The target is a DMSO reductase family type II enzyme chaperone from Pseudomonadota: MTAAHAPPMPAVARAEARGSIYRLAAAALGYPLAETQQAFADGRFHQSLDDAWQRLSGEPWPRLAPSASLTDLEVGYMATFIHGDKGKPRVPLVANAYPDLLAGLSPGSYLLNVQAFYRHFGLTAALGDEGLKDEPDHLVAMLEFCALLCHLERRALEGDADVSPYRRAQRDFLARCLGPLLHAVRESYARQRDLGLDATLEHLIETLPDWADRQCRALEAEVGPCPDPGSSKATPDTASQPLWD

The starting binder is a 124-residue nanobody: EVQLVESGGGLVQPGGSLRLSCAASRFGLFILVMYWVRQAPGKGLEWVSEIFLRISFRKYPDSVKGRFTISRDNAKNTLYLQMNSLRPEDTAVYYCAAEVDGGDVVDDDDSDYRGQGTLVTVSS

The two are predicted to dock like this:
């Protein structure tokens, strides 16, 4: 009765859970704020992430000891993602710091491709009075973009509109941009030791790459495989298609 | 719970400018998006601008693009709408709104929050 007849998870609930994971990851991996450390310390962050994680994976998110203070959270963050050798972070959070991700593109061409995703959905980059640099290939920007796509998918479902453009955009962005960056960040972090990074941030770096791969496969099951931009030269109907029309 | 209070409305001549403010009790990890909507007399709600917290992705409808700018100040927990080149058709009650991730709190339908509004009148 339990496993064979359980109703499928509604599409709205899946989009919400996926979006929550992206948003919470973006919040945690952004520069530390007092509110973020408080949410780690009082269990609010764990409760929200565990709820979404269990709904999608069926497994709990582990209980992890928070940094003892905002200062400790900041020190580990700075040591990991900001400080390093020759003016480069030990674990960069921008894609252009990882030459293998660029797949032969120049850094400028890669950034234009990322911005094309954003512009298709009418997004305008921030002006400088809001405290964030204009780094469209930053992991936090990519995570927030995926959260936005989940939000748009949810609104389309509730309005009985076509969700396929939002699901194809998620599939393609995961396969081409976010997934590869997540894997590169994890590999870079694995070479480090004793940086004092907060346990939640460390676990996110370690688990999100495989989770993102699973989301991409689930989306491919719904809307078809992600086209390989460099592999098909055979058919005219696939060689020049837009990213997610 | 997020509480939103708008201010800065008033009477202004066509071509003039106003800056609306929205004081929030907190910006919080759990707010997904903040936005401005407006309601002209006898009309429904019209989306005016939208900003994602943490990353400053912004959206505007064509009716206000180039004239209106959404921004935020994290130190003051305040969202702003700068309105320039105002026209009589911009006359409306303007509301600040926030959407929280529905999975963050076990609430019935408290995923959207909206203030009480501030009136903007553009008239000679």

Numbering is sequential along each chain and follows no antibody scheme. At the starting site, the binder's CDR1 loop lies against target R23, L24 and A27. CDR2 spans the target loop around T124 and the helix carrying E144, while CDR3 forms salt bridges with target R23 and R154.

All structures and binding outcomes here are computed predictions, not measurements. Each variant is made from the parent sequence, meaning the best design so far, and compared with it. Mutations always refer to the binder.

## Variant 1: L29Y/F52V/E99S/D101G

Binder L29 rests against target A27 and T36, and F52 against L148. Binder E99 and D101 supply the two CDR3 salt bridges.

Predicted affinity falls sharply, and no reliable binding pose emerges. Losing both charge pairs is a plausible cause, but their effect cannot be separated from the other changes.

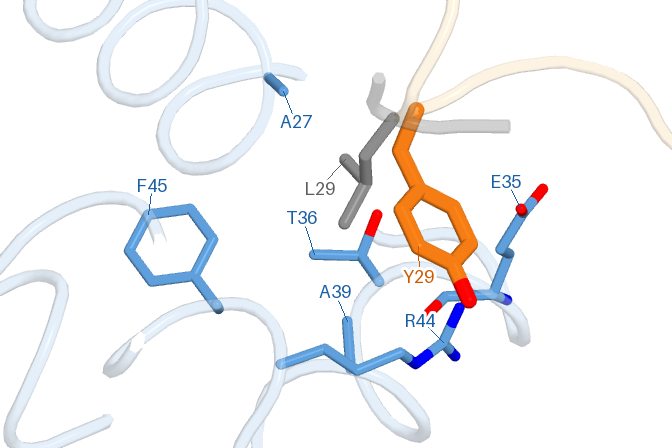
L29Y, overlaid on the parent pose near target A27 and T36, with the old side chain gray, the new one orange and target residues blue. Dashes in these pictures mark polar contacts in a single prediction; a bond that most other predictions lack is treated as absent in the text.

## Variant 2: I55A/V100L

In CDR2, I55 contacts target L132, V140, A141 and E144. In CDR3, V100 has no consistent partner.

The pair is predicted to be helpful and enters the parent sequence. Binder A55 keeps target A141 and its backbone hydrogen bond to E144, and binder L53 gains a similar bond. The smaller alanine may let the loop settle around this glutamate, although V100L could also contribute.

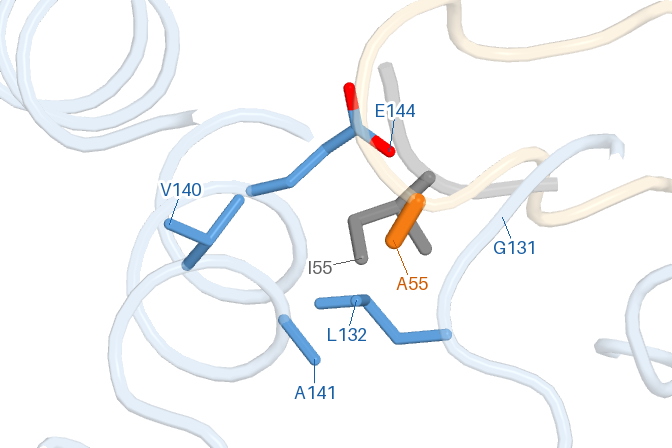
I55A beside target L132, V140, A141 and E144.

## Variant 3: R54H/R58Y

Binder R54 lies against target A26, A27 and E144. Binder R58 hydrogen-bonds to the backbones of target T124 and A125 and pairs with E130.

Predicted affinity is lower. The binder shifts, and its Y58 keeps the T124 bond but loses A125 and E130, while H54 loses A26. One or both rings may fit poorly where flexible arginines can adapt.

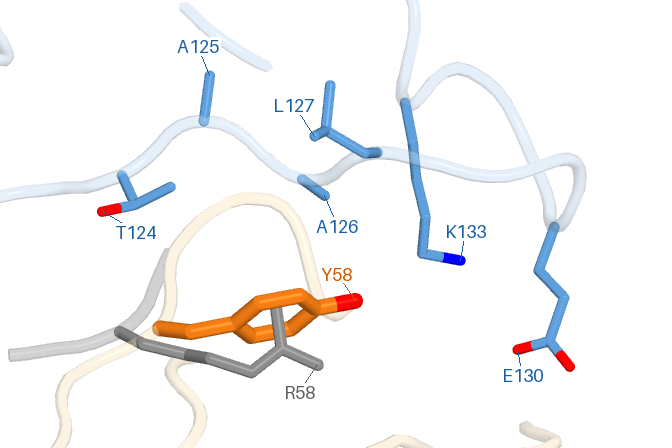
R58Y near target T124, A125, A126 and E130.

## Variant 4: R58G

This mutation removes the side chain that reaches target A125, A126, L127 and E130.

It is predicted to be harmless but brings no gain, so the parent sequence stands. The pose shifts, yet the backbone bond to target T124 survives. The salt bridge thus appears dispensable, and its loss alone is unlikely to explain variant 3.

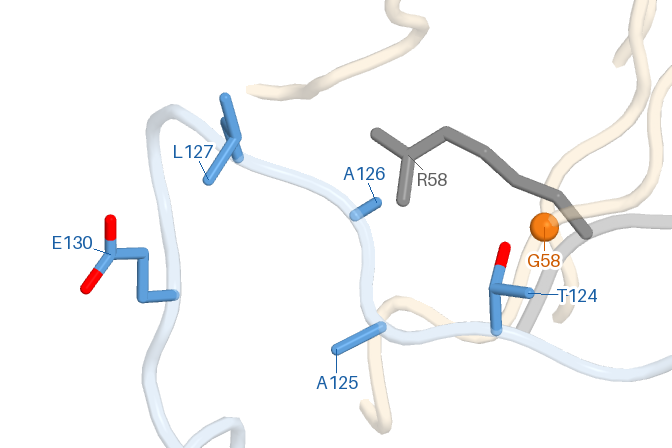
R58G beside target T124, A126 and E130.

## Variant 5: V33L/R54Y

In CDR1, V33 only grazes target H151. Binder R54 contacts target A26, A27 and E144.

Predicted affinity is essentially unchanged, and neither mutation is kept. The leucine still only brushes H151, while the tyrosine retains A26, A27 and the backbone bond to E144. Position 54 apparently can accept a ring in place of arginine.

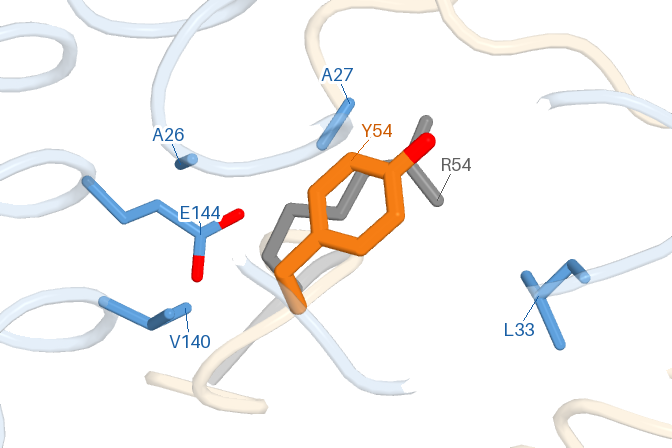
R54Y near target A26, A27 and E144.

## Variant 6: F27P/F30G/E50D/S56R

Binder F27 skims target E35, and F30 nestles among target residues including L24, A39 and F45. Binder E50 pairs with target R155, and S56 contacts target A126 and E130.

Together the mutations are expected to reduce affinity. The binder cannot be placed with confidence, so the cause is uncertain. Removing the F30 ring may cost hydrophobic packing, and proline and glycine may reshape CDR1.

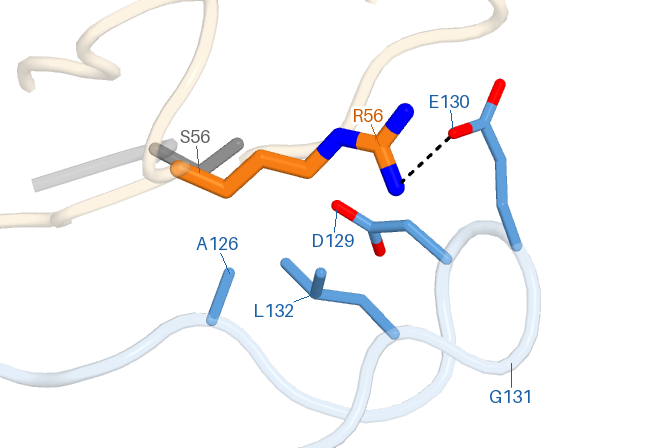
S56R near target A126, D129 and E130.

## Variant 7: F52R/L53G/F57V/R58Y

All four positions lie in CDR2. F52 contacts target E144, L148 and H151, and the L53 backbone bonds to E144. F57 sits among target Y118, L123 and F145, while R58 holds the T124 loop.

The set is predicted to be very harmful, leaving no dependable pose. Replacing both phenylalanines may strip too much nonpolar surface from the loop, though no single mutation can be blamed.

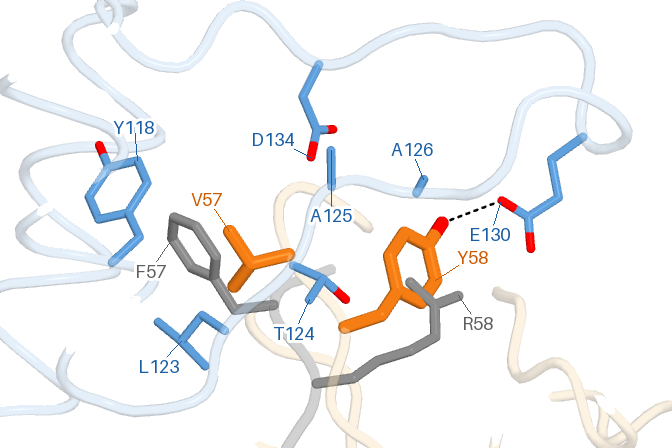
R58Y and F57V near target Y118, L123, T124 and E130.

## Variant 8: F52S

Here the ring lying against target E144, L148 and H151 is replaced on its own.

Predicted affinity rises, and F52S joins the parent sequence. The serine hydrogen-bonds to target E144. A small hydroxyl donor probably suits this carboxylate better than a bulky nonpolar ring does. Loss of the F52 ring alone therefore does not explain variant 7.

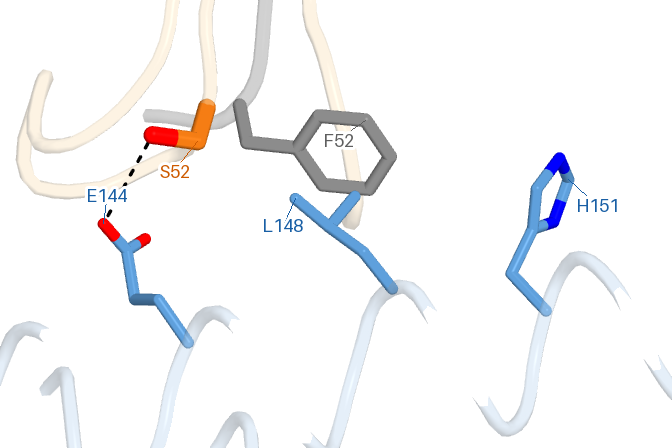
F52S with target E144, L148 and H151.

## Variant 9: G28L/R58T

In CDR1, G28 scarcely reaches target E35. Binder R58 now bonds to target T124, contacts A126 and pairs with D129.

These mutations are expected to enhance affinity, and both are carried forward. Binder T58 keeps the T124 backbone bond and both packs against and hydrogen-bonds to target E130. Binder L28 remains peripheral, making the short, polar threonine the likelier contributor, though it is not tested alone.

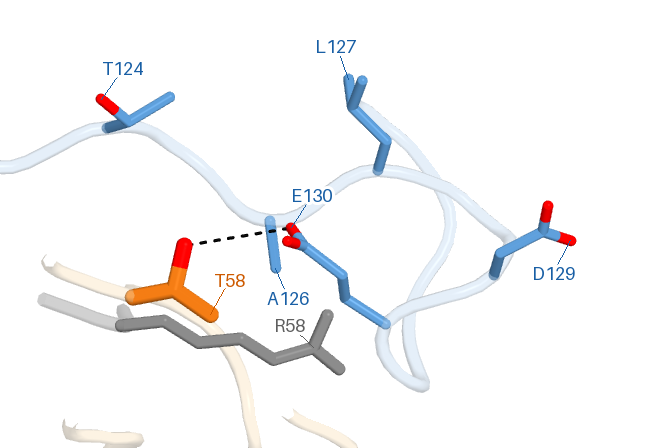
R58T beside target T124, D129 and E130.

## Variant 10: L29R

In the parent sequence, L29 of CDR1 rests on target A39 and F45.

Predicted affinity is far lower. The arginine lies against target E35 and T36 instead, and binder D101 loses its salt bridge to target R23. A charged group probably cannot replace leucine on this nonpolar patch, and the disturbance seems to reach CDR3.

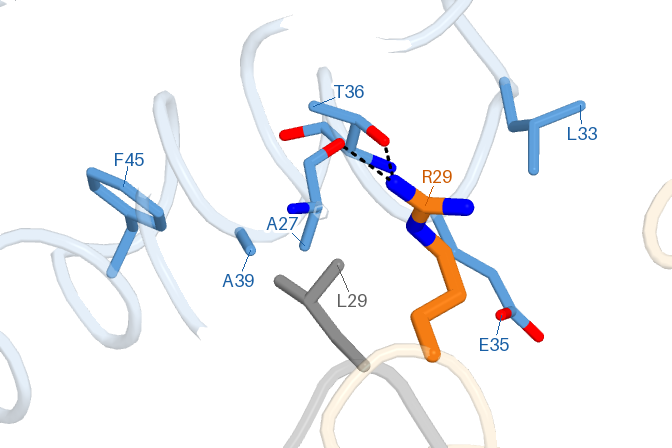
L29R near target E35, T36, A39 and F45.

## Variant 11: V33F/L53G/R54V/G102K

Binder V33 and G102 lightly touch target L148 and E16, respectively. Binder L53 contacts target A27, while R54 hydrogen-bonds to the target backbone around A26 and G30.

The combination is predicted to be helpful and becomes the parent sequence. Binder F33 packs against target H151, G53 and V54 retain their backbone bonds to target E144, and K102 makes only glancing contact. The larger ring may fill space that valine leaves open, but the gain belongs to the set.

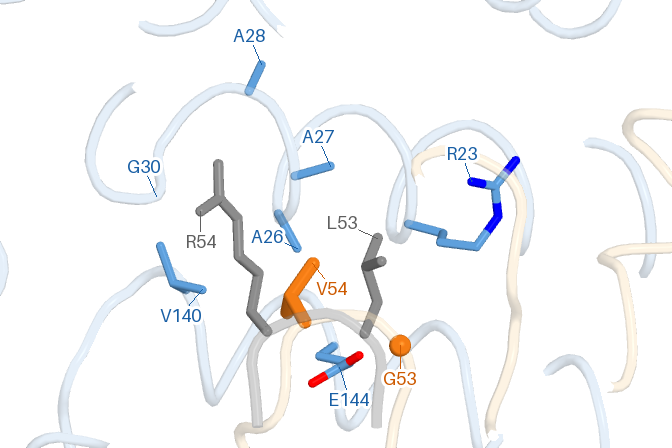
R54V and L53G near target A26, A27 and E144.

## Variant 12: F30S

Binder F30 now leans on target L24.

With serine here, predicted affinity falls. The new residue only grazes target A27, the pose shifts, and binder L32 and F33 both lose target H151. The phenylalanine probably helps seat the whole of CDR1, which also fits variant 6.

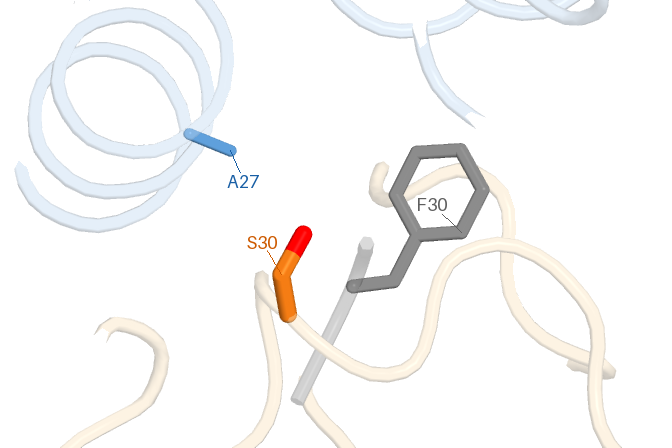
F30S near target A27, with the parent binder overlaid on the new pose.

## Variant 13: V54N/F57L

Binder V54 touches target A26, A27 and E144. Binder F57 occupies a largely hydrophobic patch that includes target Y118, L123, F145 and L148.

Predicted affinity is higher, and both mutations are kept. Binder N54 hydrogen-bonds to the backbone of target A26, while L57 retains target Y118, E144 and F145. The amide may add a useful polar contact while leucine preserves enough packing, though neither effect is isolated.

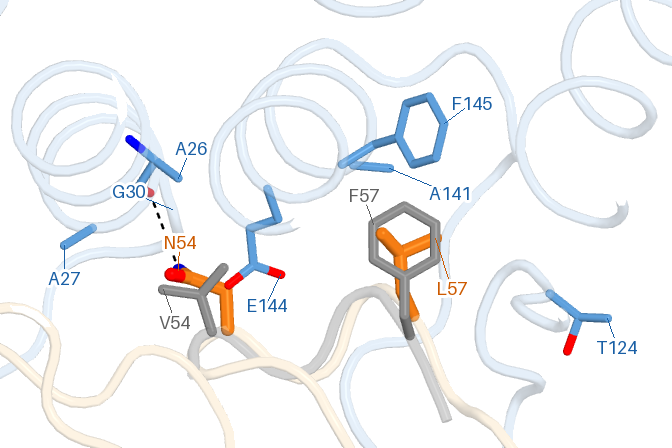
F57L and V54N with target A26, E144 and F145.

## Variant 14: G53K/S56R

Binder G53 bonds to target E144 through its backbone. Binder S56 does so through both backbone and hydroxyl, and also bonds to target A126.

The pair is predicted to be harmful and is not kept. Binder K53 retains its bond, while R56 loses E144 but gains a salt bridge to target E135 and a hydrogen bond to H138. These gains may not repay the lost serine bonds, or the lysine may crowd the loop.

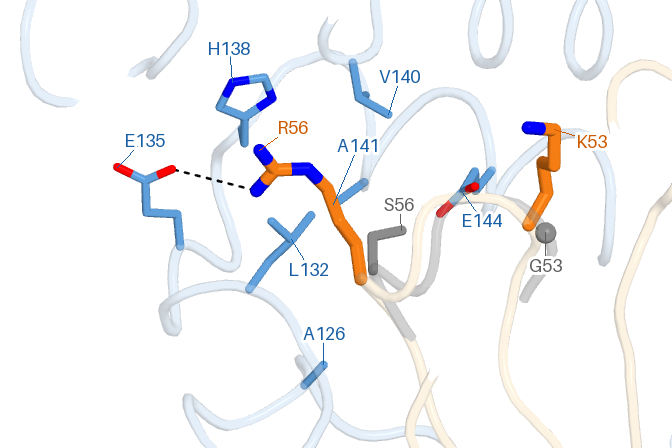
S56R and G53K near target E135, H138 and E144.

## The resulting design

Variant 13 is the best overall, with far higher predicted affinity than the start and a confidently modelled interface. It carries G28L/V33F/F52S/L53G/R54N/I55A/F57L/R58T/V100L/G102K.

Its sequence is: EVQLVESGGGLVQPGGSLRLSCAASRFLLFILFMYWVRQAPGKGLEWVSEISGNASLTKYPDSVKGRFTISRDNAKNTLYLQMNSLRPEDTAVYYCAAELDKGDVVDDDDSDYRGQGTLVTVSS

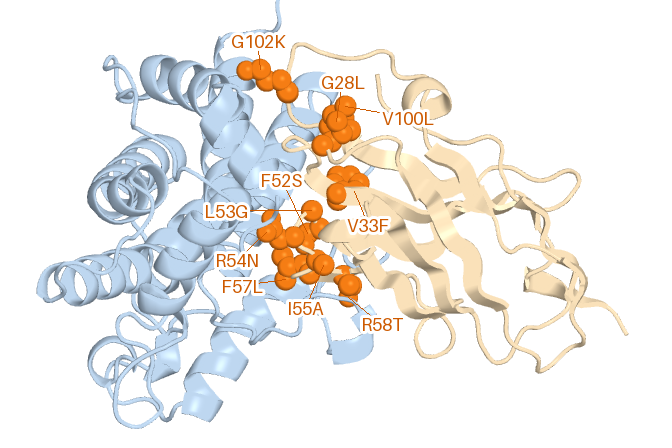
The final complex, with the target pale blue, the binder pale orange and side chains that differ from the start as orange spheres.

The predictions favor a compact CDR2 gathered around target E144, with serine hydroxyls at binder positions 52 and 56, backbone bonds from 53 and 54, and a small residue at 55. Position 54 tolerates varied side chains. Leucine or phenylalanine at 57 covers target Y118 and F145. At 58, the backbone holds target T124 and threonine suits nearby E130.

In CDR1, hydrophobic residues are favored: L29 and F30 near target R23, L24 and F45, and L32 and F33 against target L148 and H151. Acidic binder residues at 99 and 101 pair with target R154 and R23, though neither is tested alone. The final model also places the target's tail, Q241 to W244, against binder residues including Y35, W47 and E50, a contact whose contribution is unknown.

The clearest changes to avoid are arginine at binder position 29 and loss of the ring at 30. Arginine at 56 and tyrosine at 58 also accompany lower predicted affinity, but are tested only alongside other mutations.